# Fitting a minibinder to a Mycolicibacter DUF3846 protein

A tyrosine stands out on a helical stretch of the DUF3846 domain-containing protein from Mycolicibacter, its ring accompanied by valines, an isoleucine and several charged side chains. This surface is the target of a 68-residue minibinder.

Target sequence: MTDTCISALVLYADSAAIPYPSQLNPDVERYHAIVGGYIESVRLTMPDGTQAAMYVNEEGKLDGLPVNPVATLLVRTLNLHIGKQDIVGTVVIVGVDGCEDADVPGAVVSVVQQLHVELRIAGYVRTLRERGER

Starting binder: RLREVIVRSDAPDPRAVGREALRRFRREHPDAPDNALVAFTLRTPGATYEVVALRSGDRLYLRLERLN

Predicted structure:
Amino acid sequence: MTDTCISALVLYADSAAIPYPSQLNPDVERYHAIVGGYIESVRLTMPDGTQAAMYVNEEGKLDGLPVNPVATLLVRTLNLHIGKQDIVGTVVIVGVDGCEDADVPGAVVSVVQQLHVELRIAGYVRTLRERGER
Amino acid sequence: RLREVIVRSDAPDPRAVGREALRRFRREHPDAPDNALVAFTLRTPGATYEVVALRSGDRLYLRLERLN
């Protein structure tokens, strides 16, 4: 048994289900398996200064991975200096404690879940209005 | 036990409207599956709202948009 697992948030590009945190061992081999390749780290800074890290596939655009809408919106919402680039493929979000990965902060989970719900609802409303217009 | 979570609202009292939306959802969509999305019009004494509800687990996420 291990007490070394952390709470992480895995976001799939095409999942309709609201993402919830899950337990995982914070090691590079686990991240490689989830992301599907070598990783690069995107730093996330909340307005209150809370820090997190998002691991993404560093070759994801070259490999043609699908856009991850929630991850993309999260990065853009937090005003990160990534510009207009999309985040693609499956990502892993964890907290940061000094130089180590830590439990994903509850505030980050809440923002991701809210963005996911808003994207789902907006898409549904758009679909309803298109059917009503014929 | 299903509980409402207001995601977006232009209602002056979003909790009261949200509770009424939840009651309506339970009555009219008792068999809604996980991840179900439904829309309905909710008439209250103060205003009429377009409600979009997303069920996920024990939560009902609500967008409340005032129509009048």
């Amino acid at each position: 048994m291990t007490d070394t697992c952390i709470s992480a948030l895995v976001l799939y590009a095409d999942s309709a289900a609201i993402p919830y945190p899950s337990q995982l061992n914070p090691d590079v081999e686990r991240y490689h398996a989830i992301v599907g390749g070598y990783i690069e780290s995107v730093r996330l800074t909340m307005p209150d200064g809370t820090q997190a890290a998002m691991y993404v596939n560093e070759e994801g655009k070259l490999d043609g991975l699908p856009v991850n809408p929630v991850a993309t919106l999260l990065v853009r919402t937090l005003n990160l200096h990534i510009g207009k680039q999309d985040i693609v493929g499956t990502v892993v979000i964890v907290g940061v404690d000094g130089c180590e990965d830590a439990d994903v902060p509850g505030a980050v989970v809440s923002v991701v879940q809210q963005l996911h719900v808003e994207l789902r609802i907006a898409g549904y409303v758009r679909t309803l209005r298109e059917r009503g217009e014929r | 036990r299903l509980r409402e979570v207001i995601v977006r609202s232009d209602a002056p009292d979003p909790r009261a409207v949200g509770r009424e939306a939840l009651r309506r959802f339970r009555r009219e969509h008792p068999d809604a599956p996980d991840n179900a999305l439904v829309a309905f019009t909710l008439r209250t004494p103060g205003a009429t709202y377009e409600v979009v509800a997303l069920r996920s687990g024990d939560r009902l996420y609500l967008r409340l948009e005032r129509l009048n």

Every structure and outcome here is a computed prediction, and none is a laboratory measurement. Each mutant is made from the best design so far and compared with it. Substitutions are always in the binder and carry forward only when the mutant ranks better.

## 1. Val7Asn and Leu37Tyr

Val7, on the first strand, touches target Val117 and Glu118, while loop residue Leu37 rests against target Tyr124. The mutant ranks worse and has no reliable bound pose. A polar amide or a bulky ring may suit these contacts poorly, but the two effects cannot be separated.

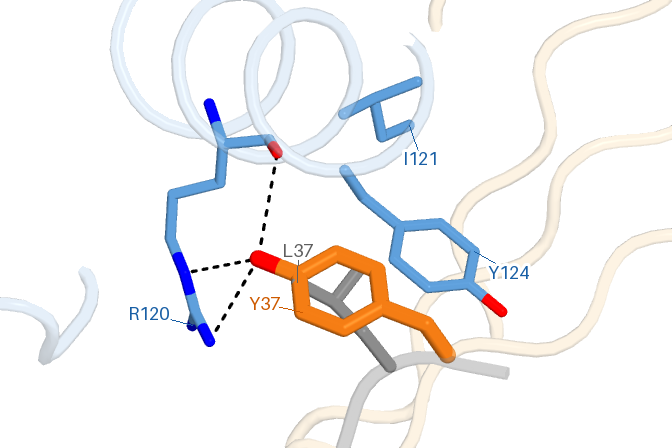
Leu37Tyr near target Arg120, Ile121 and Tyr124, with the old side chain gray, the new one orange and target residues blue. The close-ups each come from a single predicted structure, whose polar contacts are dashed; the description keeps to bonds found in a majority of the models.

## 2. Arg24Ala and Leu54Ala

Helix residue Arg24 has no steady target contact, whereas Leu54, on the third strand, lies against target Val117 and Arg120. This pair ranks far worse, and the binder cannot be placed confidently. Losing leucine's nonpolar bulk is the likelier cause.

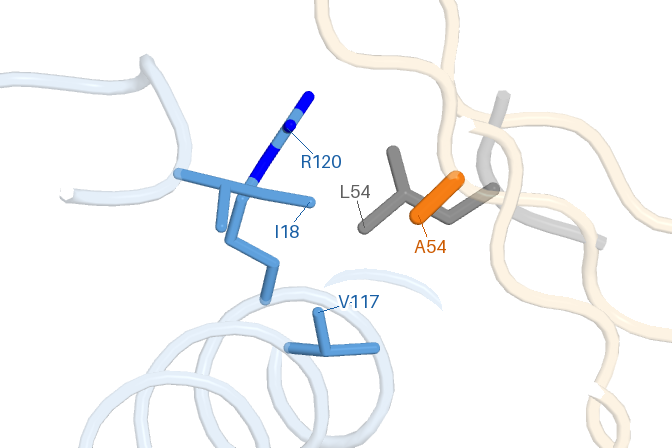
Leu54Ala beside target Ile18, Val117 and Arg120.

## 3. Glu50Gln and Ser56Val

On the third strand, Glu50 forms a salt bridge with target Arg129 and Ser56 touches target Ile18. The mutant ranks better, so both substitutions carry forward.

Gln50 gives up the bridge, while Val56 stays against Ile18. Binder Leu54 and Arg63 gain target Ile121 and Val125, respectively, as binder Val7 loses target Val117 and binder Tyr61 loses Ile18. Matching valine to a hydrophobic neighbor plausibly helps, though it is not tested alone.

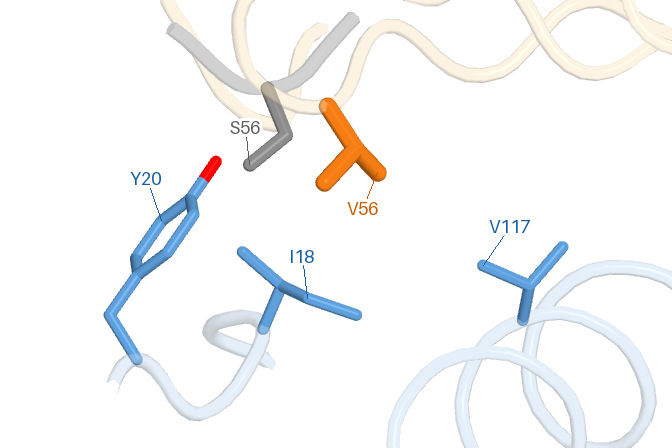
Ser56Val with target Ile18, Tyr20 and Val117.

## 4. Leu37Phe, Val38Ala and Arg63His

Leu37 contacts target Tyr124, which second-strand Val38 only grazes. Fourth-strand Arg63 lies across target Ile121 and Val125, near the like charge of Arg129. Together the substitutions rank worse.

Phe37 reaches target Arg120, Ile121 and Tyr124, His63 keeps the packing, and Ala38 has no steady partner. Binder Asn35 gains a hydrogen bond to Arg120, but binder Val52 loses Ile121, so the larger ring may disturb neighboring contacts.

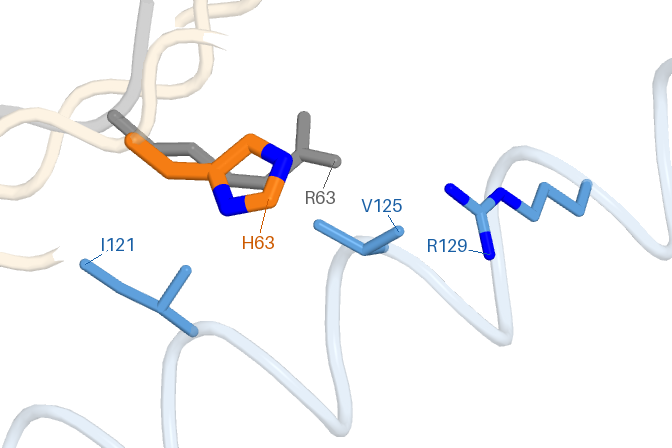
Arg63His opposite target Ile121, Val125 and Arg129.

## 5. Asp34Gln and Arg63Lys

Loop residue Asp34 touches and hydrogen-bonds to target Tyr20, and Arg63 covers target Ile121 and Val125. The result ranks worse. Lys63 reproduces arginine's contacts, whereas Gln34 lets go of Tyr20. This suggests that the short carboxylate, a good hydrogen-bond acceptor, matters.

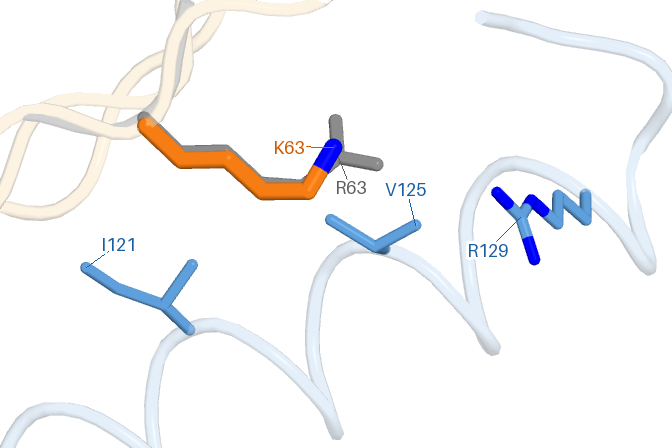
Arg63Lys with target Ile121, Val125 and Arg129.

## 6. Leu37Met, Arg63Phe and Leu67Gln

Leu37 meets target Tyr124, Arg63 meets target Ile121 and Val125, and loop residue Leu67 has no steady partner. This combination ranks worse.

Met37 adds Ile121, Phe63 keeps the packing without the like charge, and Gln67 stays free. Binder Asn35 also gains a hydrogen bond to target Arg120. These seemingly favorable contacts do not explain the outcome.

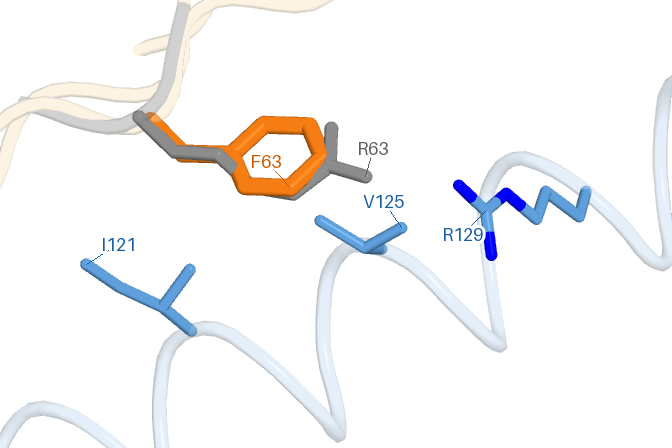
Arg63Phe facing target Ile121, Val125 and Arg129.

## 7. Asp34Glu, Val56Ile and Arg59Gly

Asp34 hydrogen-bonds to target Tyr20, Val56 touches target Ile18, and fourth-strand Arg59 brushes target Gln113. The mutant ranks far worse, with no dependable pose. Two longer side chains may crowd the target loop, or glycine may loosen the strand.

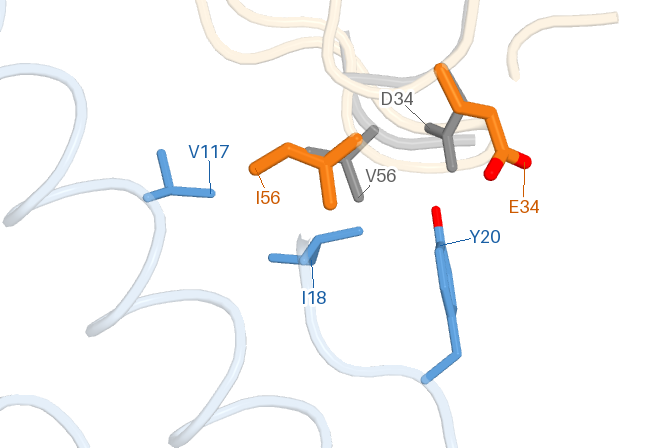
Val56Ile and Asp34Glu laid onto the earlier design's pose, near target Ile18, Tyr20 and Val117.

## 8. Pro14Ala, Leu54Met and Tyr61Thr

Helix residue Pro14 makes no steady contact. Leu54 touches target Val117, Arg120 and Ile121, and fourth-strand Tyr61 also meets Val117. This mutant ranks better, and all three substitutions are kept.

Ala14 remains free and Met54 retains Val117 and Arg120. Thr61 hydrogen-bonds to target Gln114 while touching Val117 and Ile121. Binder Arg8 gains a salt bridge to target Glu118, and binder Asn35 gains hydrogen bonds to target His116 and Arg120. Compact threonine, offering both a hydroxyl and a methyl, may let the sheet settle against the helix.

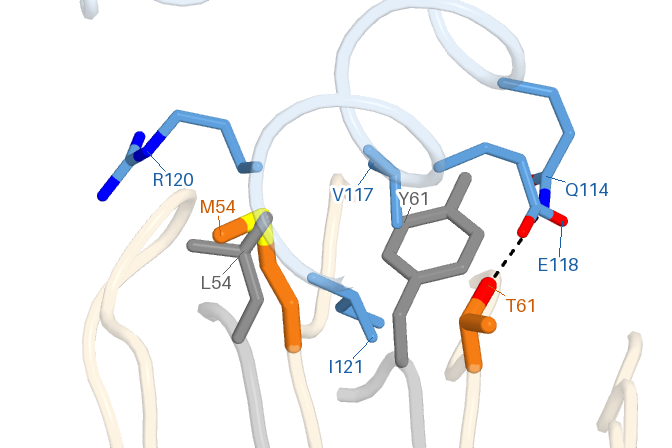
Leu54Met and Tyr61Thr with target Gln114, Val117, Glu118, Arg120 and Ile121.

## 9. Arg1Gln

Arg1, at the binder's amino terminus, has no lasting target contact. The mutant ranks about the same, so arginine stays. Glutamine also finds no partner, suggesting that this charge matters little.

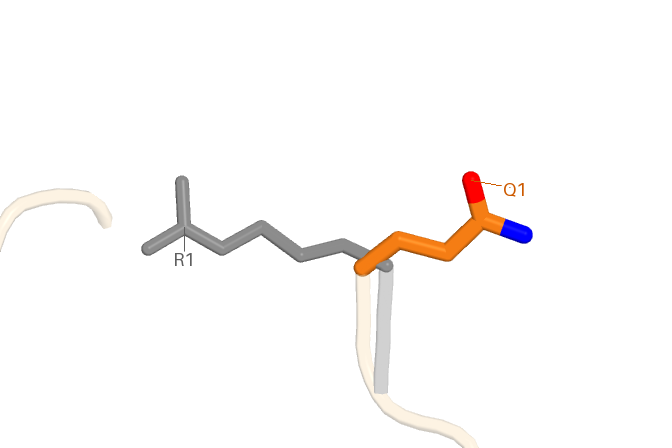
Arg1Gln, with no target residue close enough to draw.

## 10. Val17Ile

Val17 sits in the binder's helix without engaging the target. The ranking is essentially unchanged, and valine is retained. Isoleucine makes no contact either, and its extra carbon appears to be tolerated.

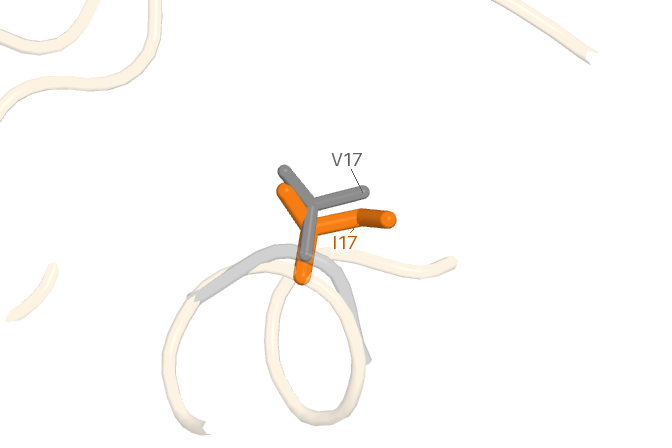
Val17Ile, with no target residue within drawing range.

## 11. Gln50Tyr and Thr61Phe

Gln50 now touches target Leu128, while Thr61 hydrogen-bonds to target Gln114 and contacts Val117 and Ile121. With both rings introduced, the design ranks far worse.

Tyr50 keeps Leu128. Phe61 touches Gln114 and Val117 but loses the hydrogen bond and Ile121, and binder Asn35 loses its bond to target His116. Position 61 probably prefers a small, hydrogen-bonding side chain.

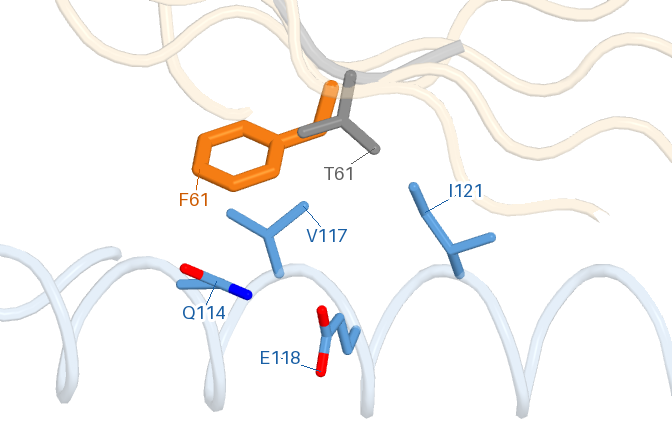
Thr61Phe among target Gln114, Val117, Glu118 and Ile121.

## 12. Asn35Phe

Loop residue Asn35 touches target Ile18 and hydrogen-bonds to target His116, Arg120 and the backbone of Ala16. This single substitution ranks far worse and leaves no trustworthy pose. The phenyl ring is probably too large for the spot where the target's loop and helix meet.

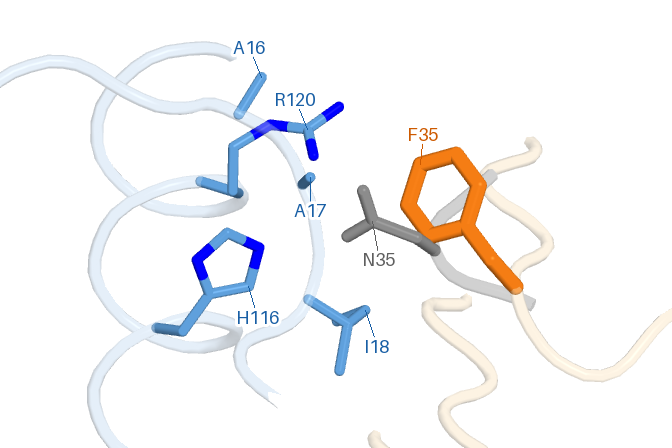
Asn35Phe laid onto the earlier design's pose, near target Ala16, Ile18, His116 and Arg120.

## 13. Asp34Leu and Arg59Gln

Asp34 hydrogen-bonds to target Tyr20, and Arg59 now bonds to the backbone of target Ser110. The pair ranks far worse, with the binder's placement uncertain. Leucine's side chain cannot accept a hydrogen bond, a plausible cause, although shortening residue 59 may contribute.

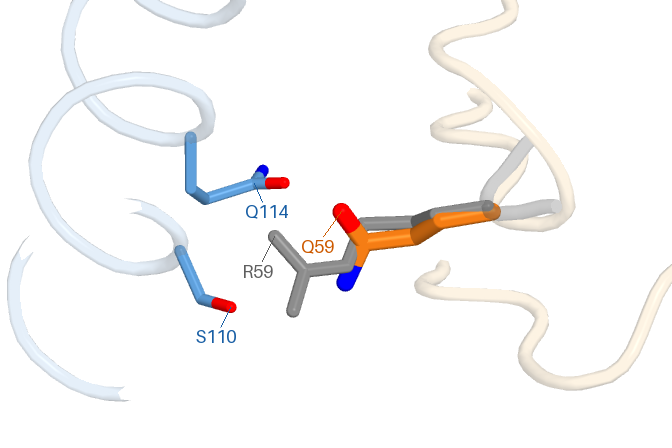
Arg59Gln near target Ser110 and Gln114.

## 14. Asp34Ile and Arg59Asn

The same hydrogen bonds are in play, from Asp34 to target Tyr20 and from Arg59 to target Ser110. This mutant also ranks far worse.

Both bonds disappear, and Ile34 only skims target Ile18. Binder Met54 gains Ile18, while binder Asn35 loses its bond to target His116. Aspartate again looks important, though it is never changed alone.

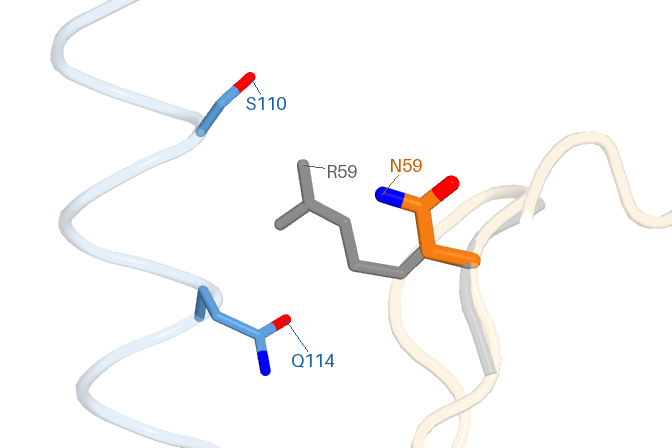
Arg59Asn beside target Ser110 and Gln114.

## 15. Phe25Trp

Phe25, in the binder's helix, makes no steady target contact. The mutant ranks better, and tryptophan carries forward. Trp25 is also off the interface, so contacts do not explain the gain. The larger ring might support the binder's own fold.

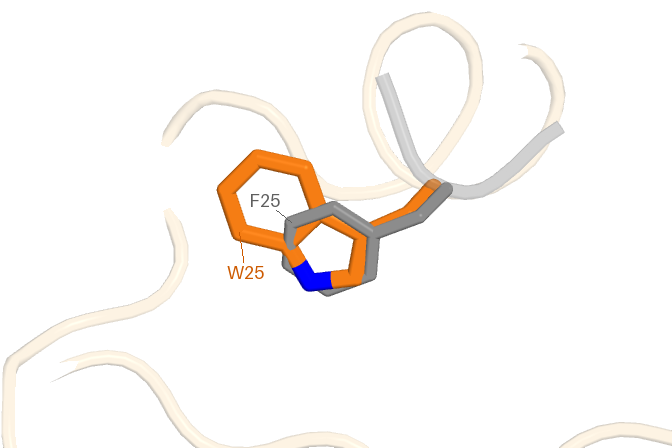
Phe25Trp, with no target residue near enough to show.

## 16. Ile6Met, Arg59Ser and Glu65Gln

First-strand Ile6 grazes target Gln114, and Arg59 hydrogen-bonds to target Ser110 and Gln114. Fourth-strand Glu65 touches target Val125 and forms a salt bridge with Arg129. The combination ranks worse.

Met6 settles against Gln114, but Ser59 has no steady partner and Gln65 scarcely reaches Arg129. Losing the salt bridge may be costly, particularly with positive binder Arg63 nearby.

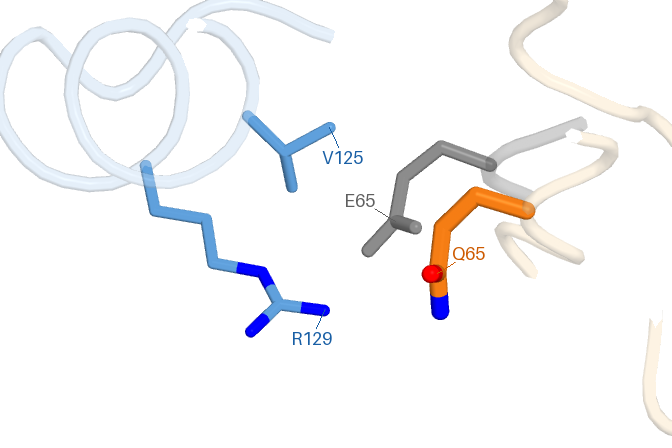
Glu65Gln with target Val125 and Arg129.

## 17. Arg26Leu, Asn35Gly and Arg59Thr

Helix residue Arg26 has no steady contact. Asn35 hydrogen-bonds to target Ala16, His116 and Arg120 and touches Ala17 and Ile18, while Arg59 bonds to target Ser110 and Gln114. The mutant ranks better, and all three substitutions are kept.

Leu26 stays free, Gly35 bonds to Arg120 through its backbone, and Thr59 merely brushes Gln114. These sparser contacts do not account for the improvement. Glycine may allow a more relaxed loop, but no substitution is isolated.

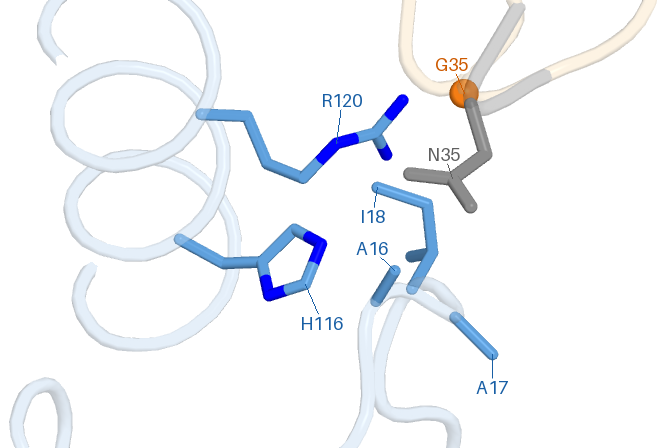
Asn35Gly near target Ala16, Ala17, Ile18, His116 and Arg120.

## What the predictions favor

Mutant 17 is the best design overall, ranking far better than the start with a confidently predicted interface. It carries Pro14Ala, Phe25Trp, Arg26Leu, Asn35Gly, Glu50Gln, Leu54Met, Ser56Val, Arg59Thr and Tyr61Thr.

Final binder: RLREVIVRSDAPDARAVGREALRRWLREHPDAPDGALVAFTLRTPGATYQVVAMRVGDTLTLRLERLN

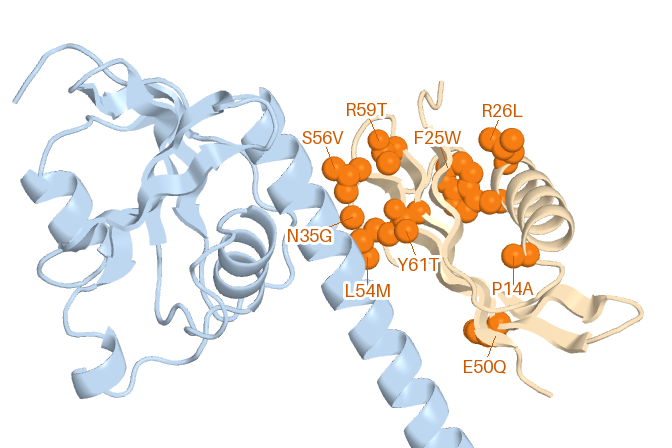
The final complex, with the target pale blue, the binder pale orange and side chains that differ from the start as orange spheres.

The predictions favor a center of moderately sized nonpolar side chains. Binder Leu37, Ala39 and Val52 gather around target Tyr124, binder Met54 covers target Val117 and Arg120, and binder Val56 meets target Ile18. Binder Arg63 extends the packing over target Ile121 and Val125, and every mutant replacing it ranks worse despite its nearness to a like charge.

Around that center, the favored polar partners are Asp34 for target Tyr20, Thr61 for target Gln114, Arg8 for target Glu118 and Glu65 for target Arg129. Position 35 suits a small residue whose backbone can bond to target Arg120.

The clearest thing to avoid is phenylalanine at binder position 35. Mutants with several substitutions also argue, less directly, against aromatic rings at 37 or 61, alanine at 54, and giving up Asp34 or the charge of Glu65.